# Shaping a nanobody against an AIG2-like domain

The target is a gamma-glutamylcyclotransferase AIG2-like domain-containing protein from Gammaproteobacteria: MKTYLFVYGTLRRSLSHHNRLTVAAEFISLATMQGKLYLPATYPGAIDSDDNDDRVAGEVYRIINESCLLESLDDYEACSPRYQTPHEYCRVQRPVQLLDGAMLTAWVYLYNWPVTNLPIVPSGDFLHCIQQ

The starting binder is a 124-residue nanobody: QVQLVESGGGLVQAGGSLRLSCAASRYTYPYYYTAWFRRAPGKEREFVAAILSARDSTYYADSVKGRFTISRDHAKNTVSLQMNSLRPEDTAVYYCAIKGARYGYFEEEDFEYWGQGTRVTVSA

The site consists mostly of target loops. The binder's CDR1 meets target Ala41, Thr42 and the stretch from Trp113 to Leu118. CDR2 faces target Gln84, Pro86 and Trp113, while CDR3 contacts include target Tyr43, Tyr83, Trp113 and the helical Tyr76 and Glu77. Numbering is sequential along each chain and follows no antibody scheme.

All structures and outcomes here come from computation, and no affinity is measured. Each variant is made from and compared with the reference, the best design so far.

## CDR2 beside target Trp113

How does Leu52Gln in CDR2 compare with the starting design?

Result: It is predicted to be severely damaging. Leu52 lies against target Trp113, whereas the glutamine variant has no reliable binding pose. A polar amide is probably a poor partner for the indole ring.

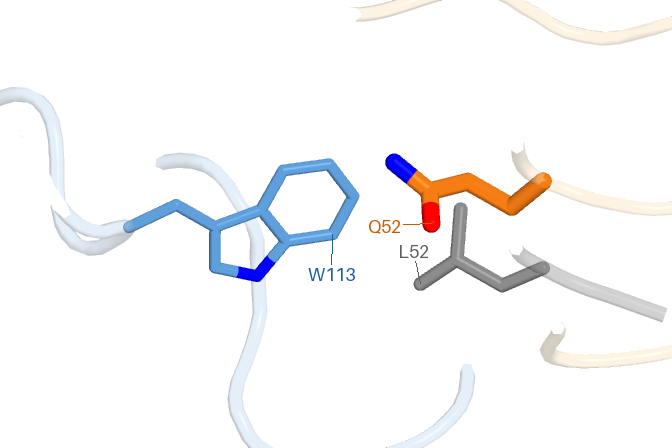
Leu52Gln near target Trp113, with the old side chain in gray, the new one in orange and the target in blue. Dashes in these pictures mark polar contacts in a single prediction; the text follows the consensus of the predictions, so the two can differ.

What does Arg55Leu do in the same loop?

Result: The variant is a better predicted binder and becomes the reference. Arg55 contacts target Pro86 and Trp113; leucine keeps Trp113 and exchanges Pro86 for Pro114. A compact hydrocarbon plausibly suits these rings better than a long, charged side chain. Elsewhere, binder Arg102 gains a hydrogen bond to target Tyr76 but stops packing against Glu77 and Tyr89, and binder Tyr29 loses target Thr42.

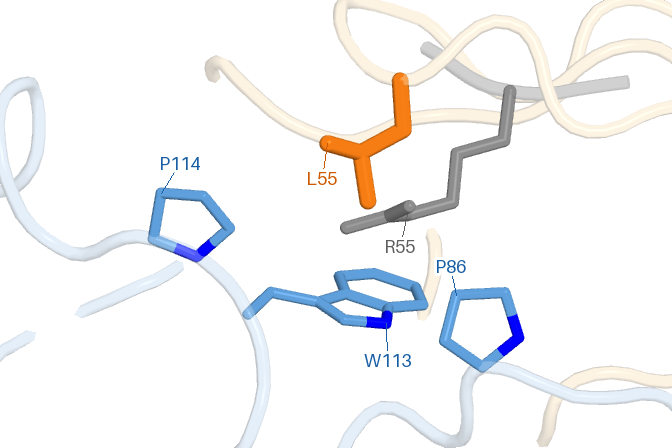
Arg55Leu with target Pro86, Trp113 and Pro114.

## CDR1 and CDR2 around the indole ring

How does Tyr31Ile in CDR1 fare?

Result: It gives a far poorer predicted binder. Tyr31 rests against target Trp113 and Leu118 and hydrogen-bonds to the backbone of Pro114. Isoleucine offers neither a ring nor a hydroxyl, which may explain why this variant cannot be placed with confidence.

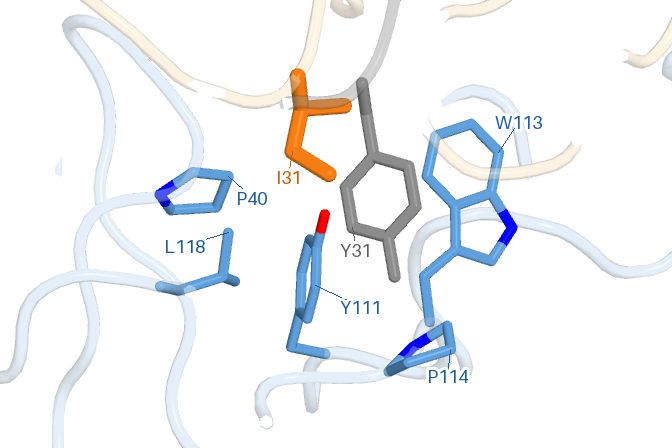
Tyr31Ile with target Trp113, Pro114 and Leu118.

What happens with an aromatic ring in CDR2, as in Leu52Phe?

Result: The mutation is predicted to be very damaging. Leucine's contact with target Trp113 gives way to an uncertain pose. Since phenylalanine is also hydrophobic, size or shape seems to matter here.

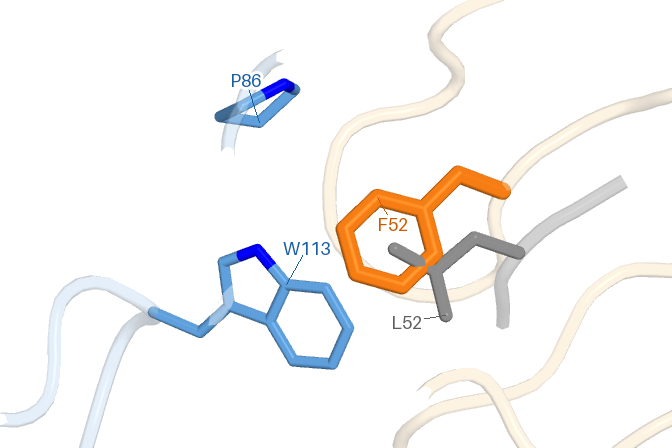
Leu52Phe beside target Pro86 and Trp113.

And with a negative charge there, as in Leu52Asp?

Result: This is a much poorer predicted binder, with no dependable pose. Aspartate is costly to strip of water, so it is unlikely to replace leucine against target Trp113.

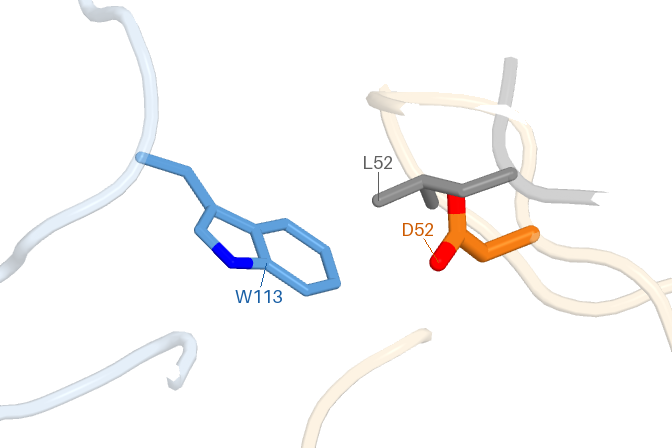
Leu52Asp beside target Trp113.

## CDR3 at target Tyr43 and Tyr76

What is the effect of Arg102Phe in CDR3?

Result: It is predicted to be highly damaging. In the reference, Arg102 lies against target Tyr43 and Tyr76 and hydrogen-bonds to the latter. The variant finds no convincing pose, perhaps because phenylalanine lacks arginine's flexible reach and polar tip.

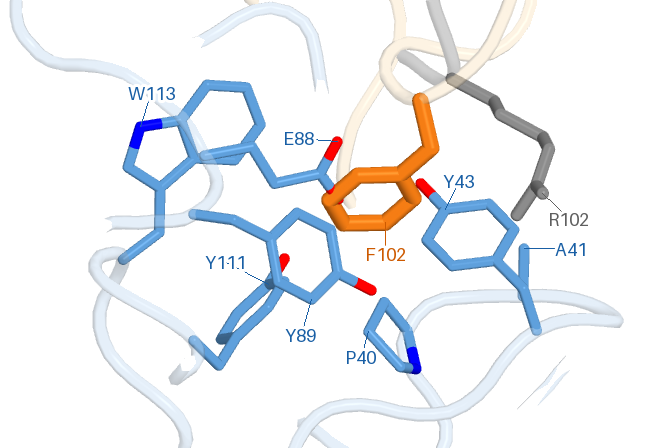
Arg102Phe laid onto the reference pose, with target residues including Tyr43, Glu88 and Tyr89.

## CDR1 between target Ala41 and Leu118

How does the larger ring of Tyr31Trp compare?

Result: The variant is a far poorer predicted binder. Tyrosine's packing with target Trp113 and Leu118 and its bond to the Pro114 backbone give way to an unreliable pose. Together with the isoleucine variant, this suggests that the position needs tyrosine's particular size and hydroxyl.

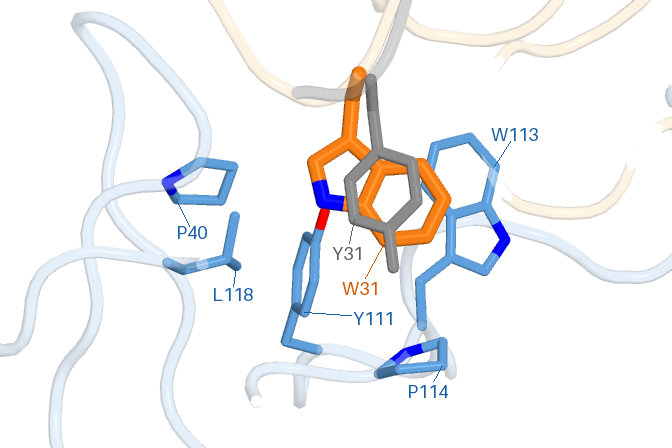
Tyr31Trp laid onto the reference pose, near target Trp113, Pro114 and Leu118.

What follows from Pro30Gly, one residue earlier?

Result: This mutation is predicted to be severely damaging. Pro30 sits against target Leu118, and with glycine the binder's placement becomes uncertain. Lost nonpolar surface, a looser loop or both could be responsible.

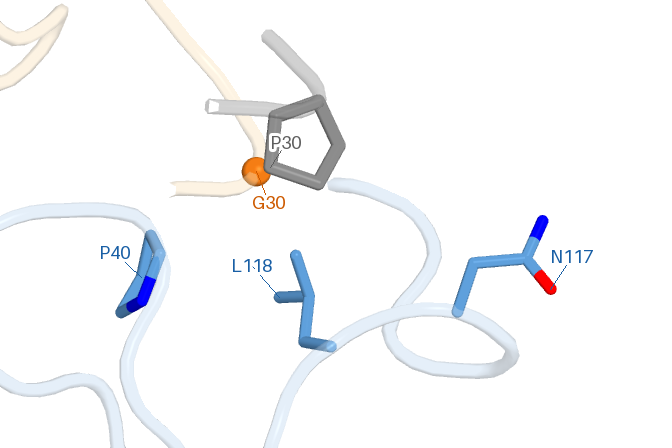
Pro30Gly with target Pro40, Asn117 and Leu118.

How does the neighbouring Tyr29Gly fare?

Result: A much poorer predicted binder emerges, without a trustworthy pose. Tyr29 covers target Ala41, and glycine presumably gives up that contact while making CDR1 more flexible.

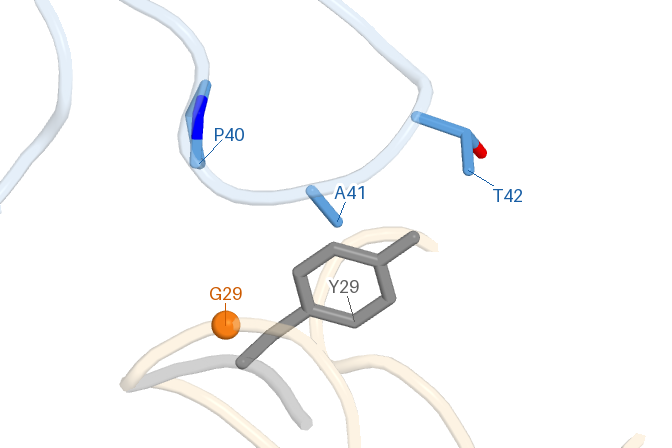
Tyr29Gly with target Pro40, Ala41 and Thr42.

## CDR2 at target Gln84

What does Tyr59Thr do in CDR2?

Result: It is predicted to be advantageous and joins Arg55Leu in the reference. Tyrosine leans on target Gln84, whereas threonine hydrogen-bonds to it. A short polar side chain appears to suit this glutamine, even though binder Arg102 loses its hydrogen bond to target Tyr76.

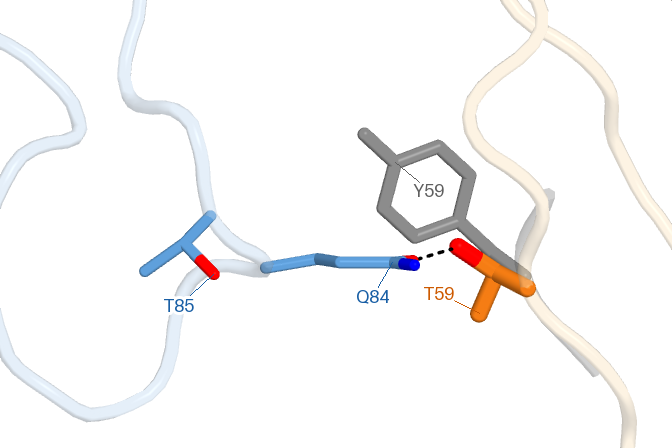
Tyr59Thr with target Gln84 and Thr85.

Next to it, how does Thr58Leu compare?

Result: The variant is a poorer predicted binder, so Thr58 stays. Both residues hydrogen-bond to target Gln84 through their own backbone, and the contacts therefore leave the difference unexplained.

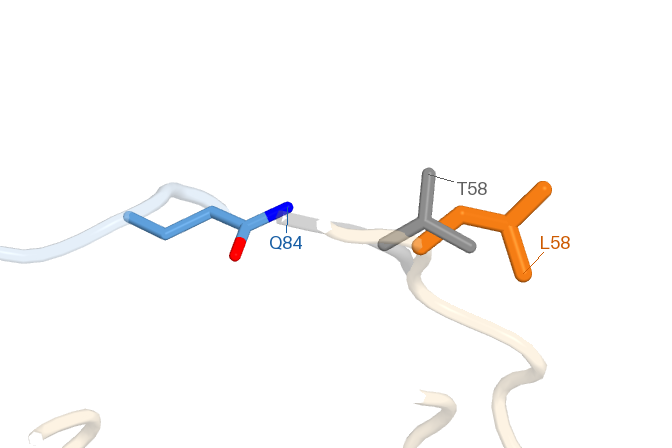
Thr58Leu beside target Gln84.

## CDR3 along target Tyr76 to Tyr83

What happens when two CDR3 rings are removed by Tyr103Gly/Tyr105Ala?

Result: The pair is predicted to be advantageous, and both mutations are carried forward. Tyr103 packs against target Tyr76 and Tyr105 against target Tyr83; their replacements only graze target Ala78 and Tyr83, respectively. Binder Arg102 gains packing and a hydrogen bond with Tyr76, while binder Thr58 loses its backbone bond to target Gln84. The smaller residues may make room for the arginine, but neither mutation can be credited alone.

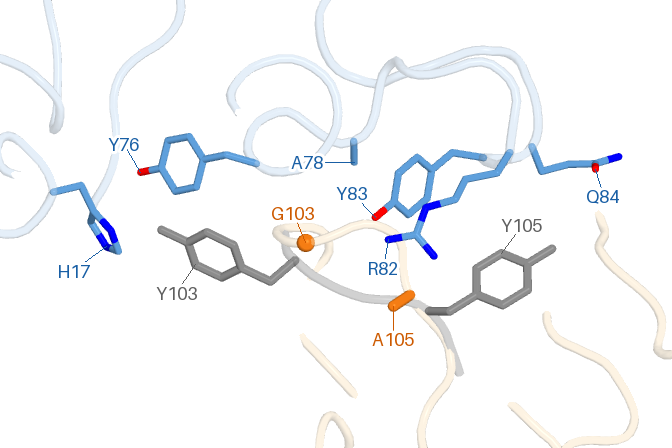
Tyr103Gly/Tyr105Ala with target residues including Tyr76, Ala78 and Tyr83.

## Around target Trp113 and Ala78

What is the effect of Tyr33Met in CDR1?

Result: It is predicted to be very damaging. Tyr33 only brushes target Trp113, and methionine makes no consistent target contact. Meanwhile, binder Tyr29 picks up target Thr42, and binder Pro30 picks up target Pro40 and Pro119. So faint a lost contact hardly explains the outcome; the tyrosine may instead support the arrangement of the binder's loops.

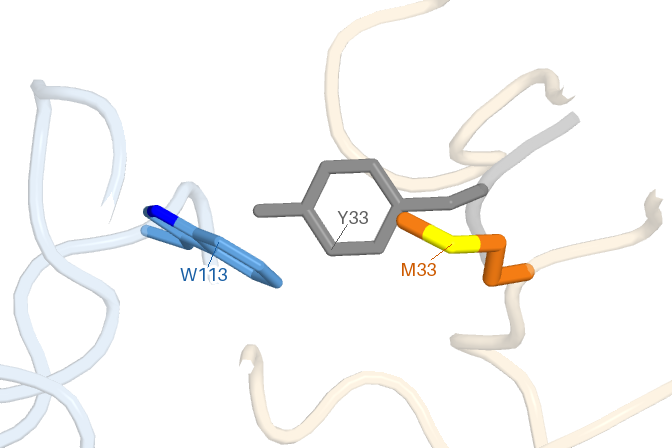
Tyr33Met near target Trp113.

How does Leu52Val/Gly103Met, spanning CDR2 and CDR3, fare?

Result: This variant is a far poorer predicted binder. Valine retains leucine's contact with target Trp113, methionine adds a light touch on target Tyr76 to that on Ala78, and binder Ser57 gains a hydrogen bond to the backbone of target Thr85. These contacts do not account for the decline, and either mutation or both could cause it.

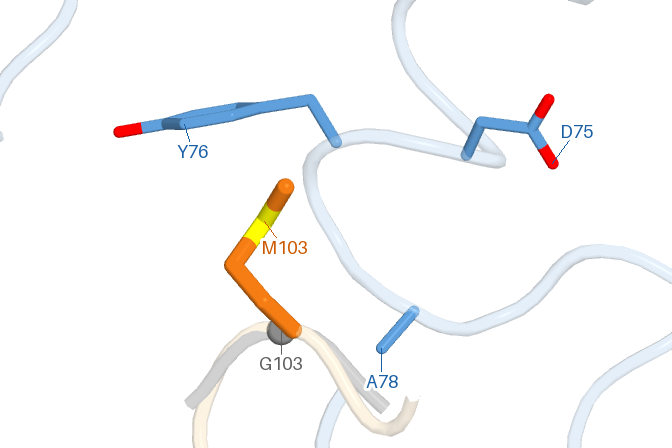
The Gly103Met mutation with target Asp75, Tyr76 and Ala78.

## CDR1 at target Leu118

What does Pro30Phe do in CDR1?

Result: It yields a better predicted binder, which becomes the reference. Proline contacts target Leu118, and phenylalanine reaches Asn117 as well. Considered alongside Pro30Gly, this suggests that packing surface matters more here than proline's rigidity.

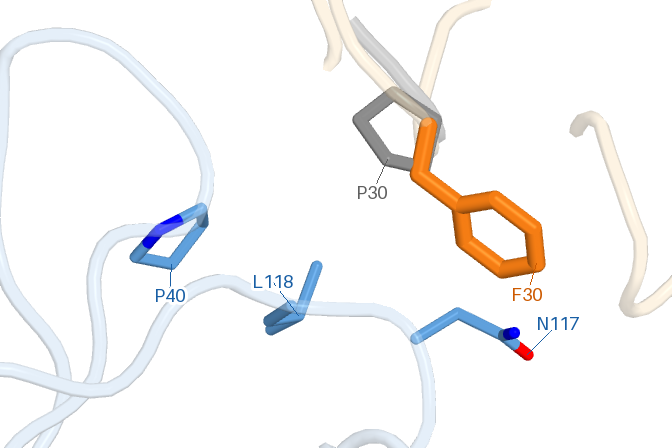
Pro30Phe with target Pro40, Asn117 and Leu118.

## CDR3 beside target Ala78

How does Gly103Phe in CDR3 compare?

Result: It is predicted to be damaging, and glycine stays. Glycine makes only glancing contact with target Ala78, while phenylalanine lies against target Tyr76, as the original tyrosine does. A ring here may compete with binder Arg102 for Tyr76, although no lost contact confirms this.

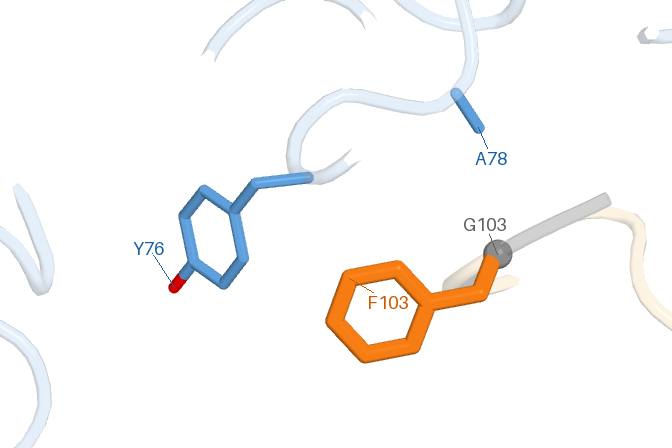
Gly103Phe with target Tyr76 and Ala78.

## The whole interface

The best design carries Pro30Phe/Arg55Leu/Tyr59Thr/Tyr103Gly/Tyr105Ala: QVQLVESGGGLVQAGGSLRLSCAASRYTYFYYYTAWFRRAPGKEREFVAAILSALDSTTYADSVKGRFTISRDHAKNTVSLQMNSLRPEDTAVYYCAIKGARGGAFEEEDFEYWGQGTRVTVSA

It is a far better predicted binder than the start, with a confidently modelled interface. In this model, binder Thr58 makes its backbone hydrogen bond to target Gln84, and binder Arg102 forms a salt bridge with target Glu77.

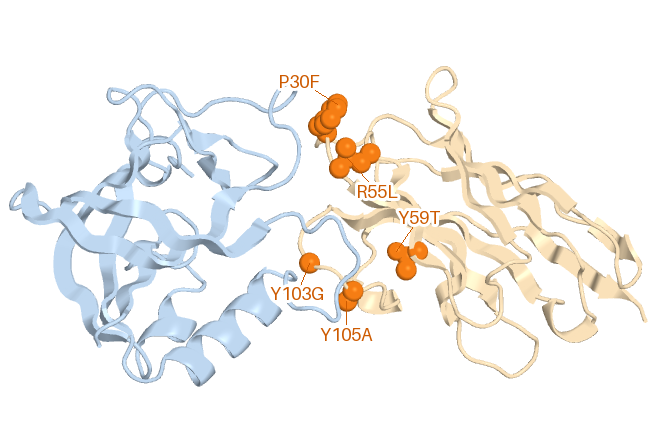
The final complex, with the target in pale blue, the binder in pale orange and side chains that differ from the start as orange spheres.

## What this target wants from a binder

The predictions favor a largely nonpolar cluster around target Trp113, formed by binder Tyr31, Leu52, Leu55 and Ala101. Position 31 does best with tyrosine, which also bonds to the target backbone, and positions 52 and 55 with leucine. Elsewhere in CDR1, they favor rings at 29 and 30 to cover target Ala41, Asn117 and Leu118, and tyrosine at 33 despite its minimal contact.

At the polar contacts, they favor threonine at binder positions 58 and 59 near target Gln84, and arginine at 102 to engage target Tyr43, Tyr76 and Glu77. Small residues at binder positions 103 and 105 are preferred as a pair, though 105 is never varied alone.

The predictions argue against glycine at binder positions 29 or 30, a polar, charged or aromatic residue at 52, leucine at 58, bulk at 103, and trading Tyr31, Tyr33 or Arg102 for the hydrophobic alternatives tried.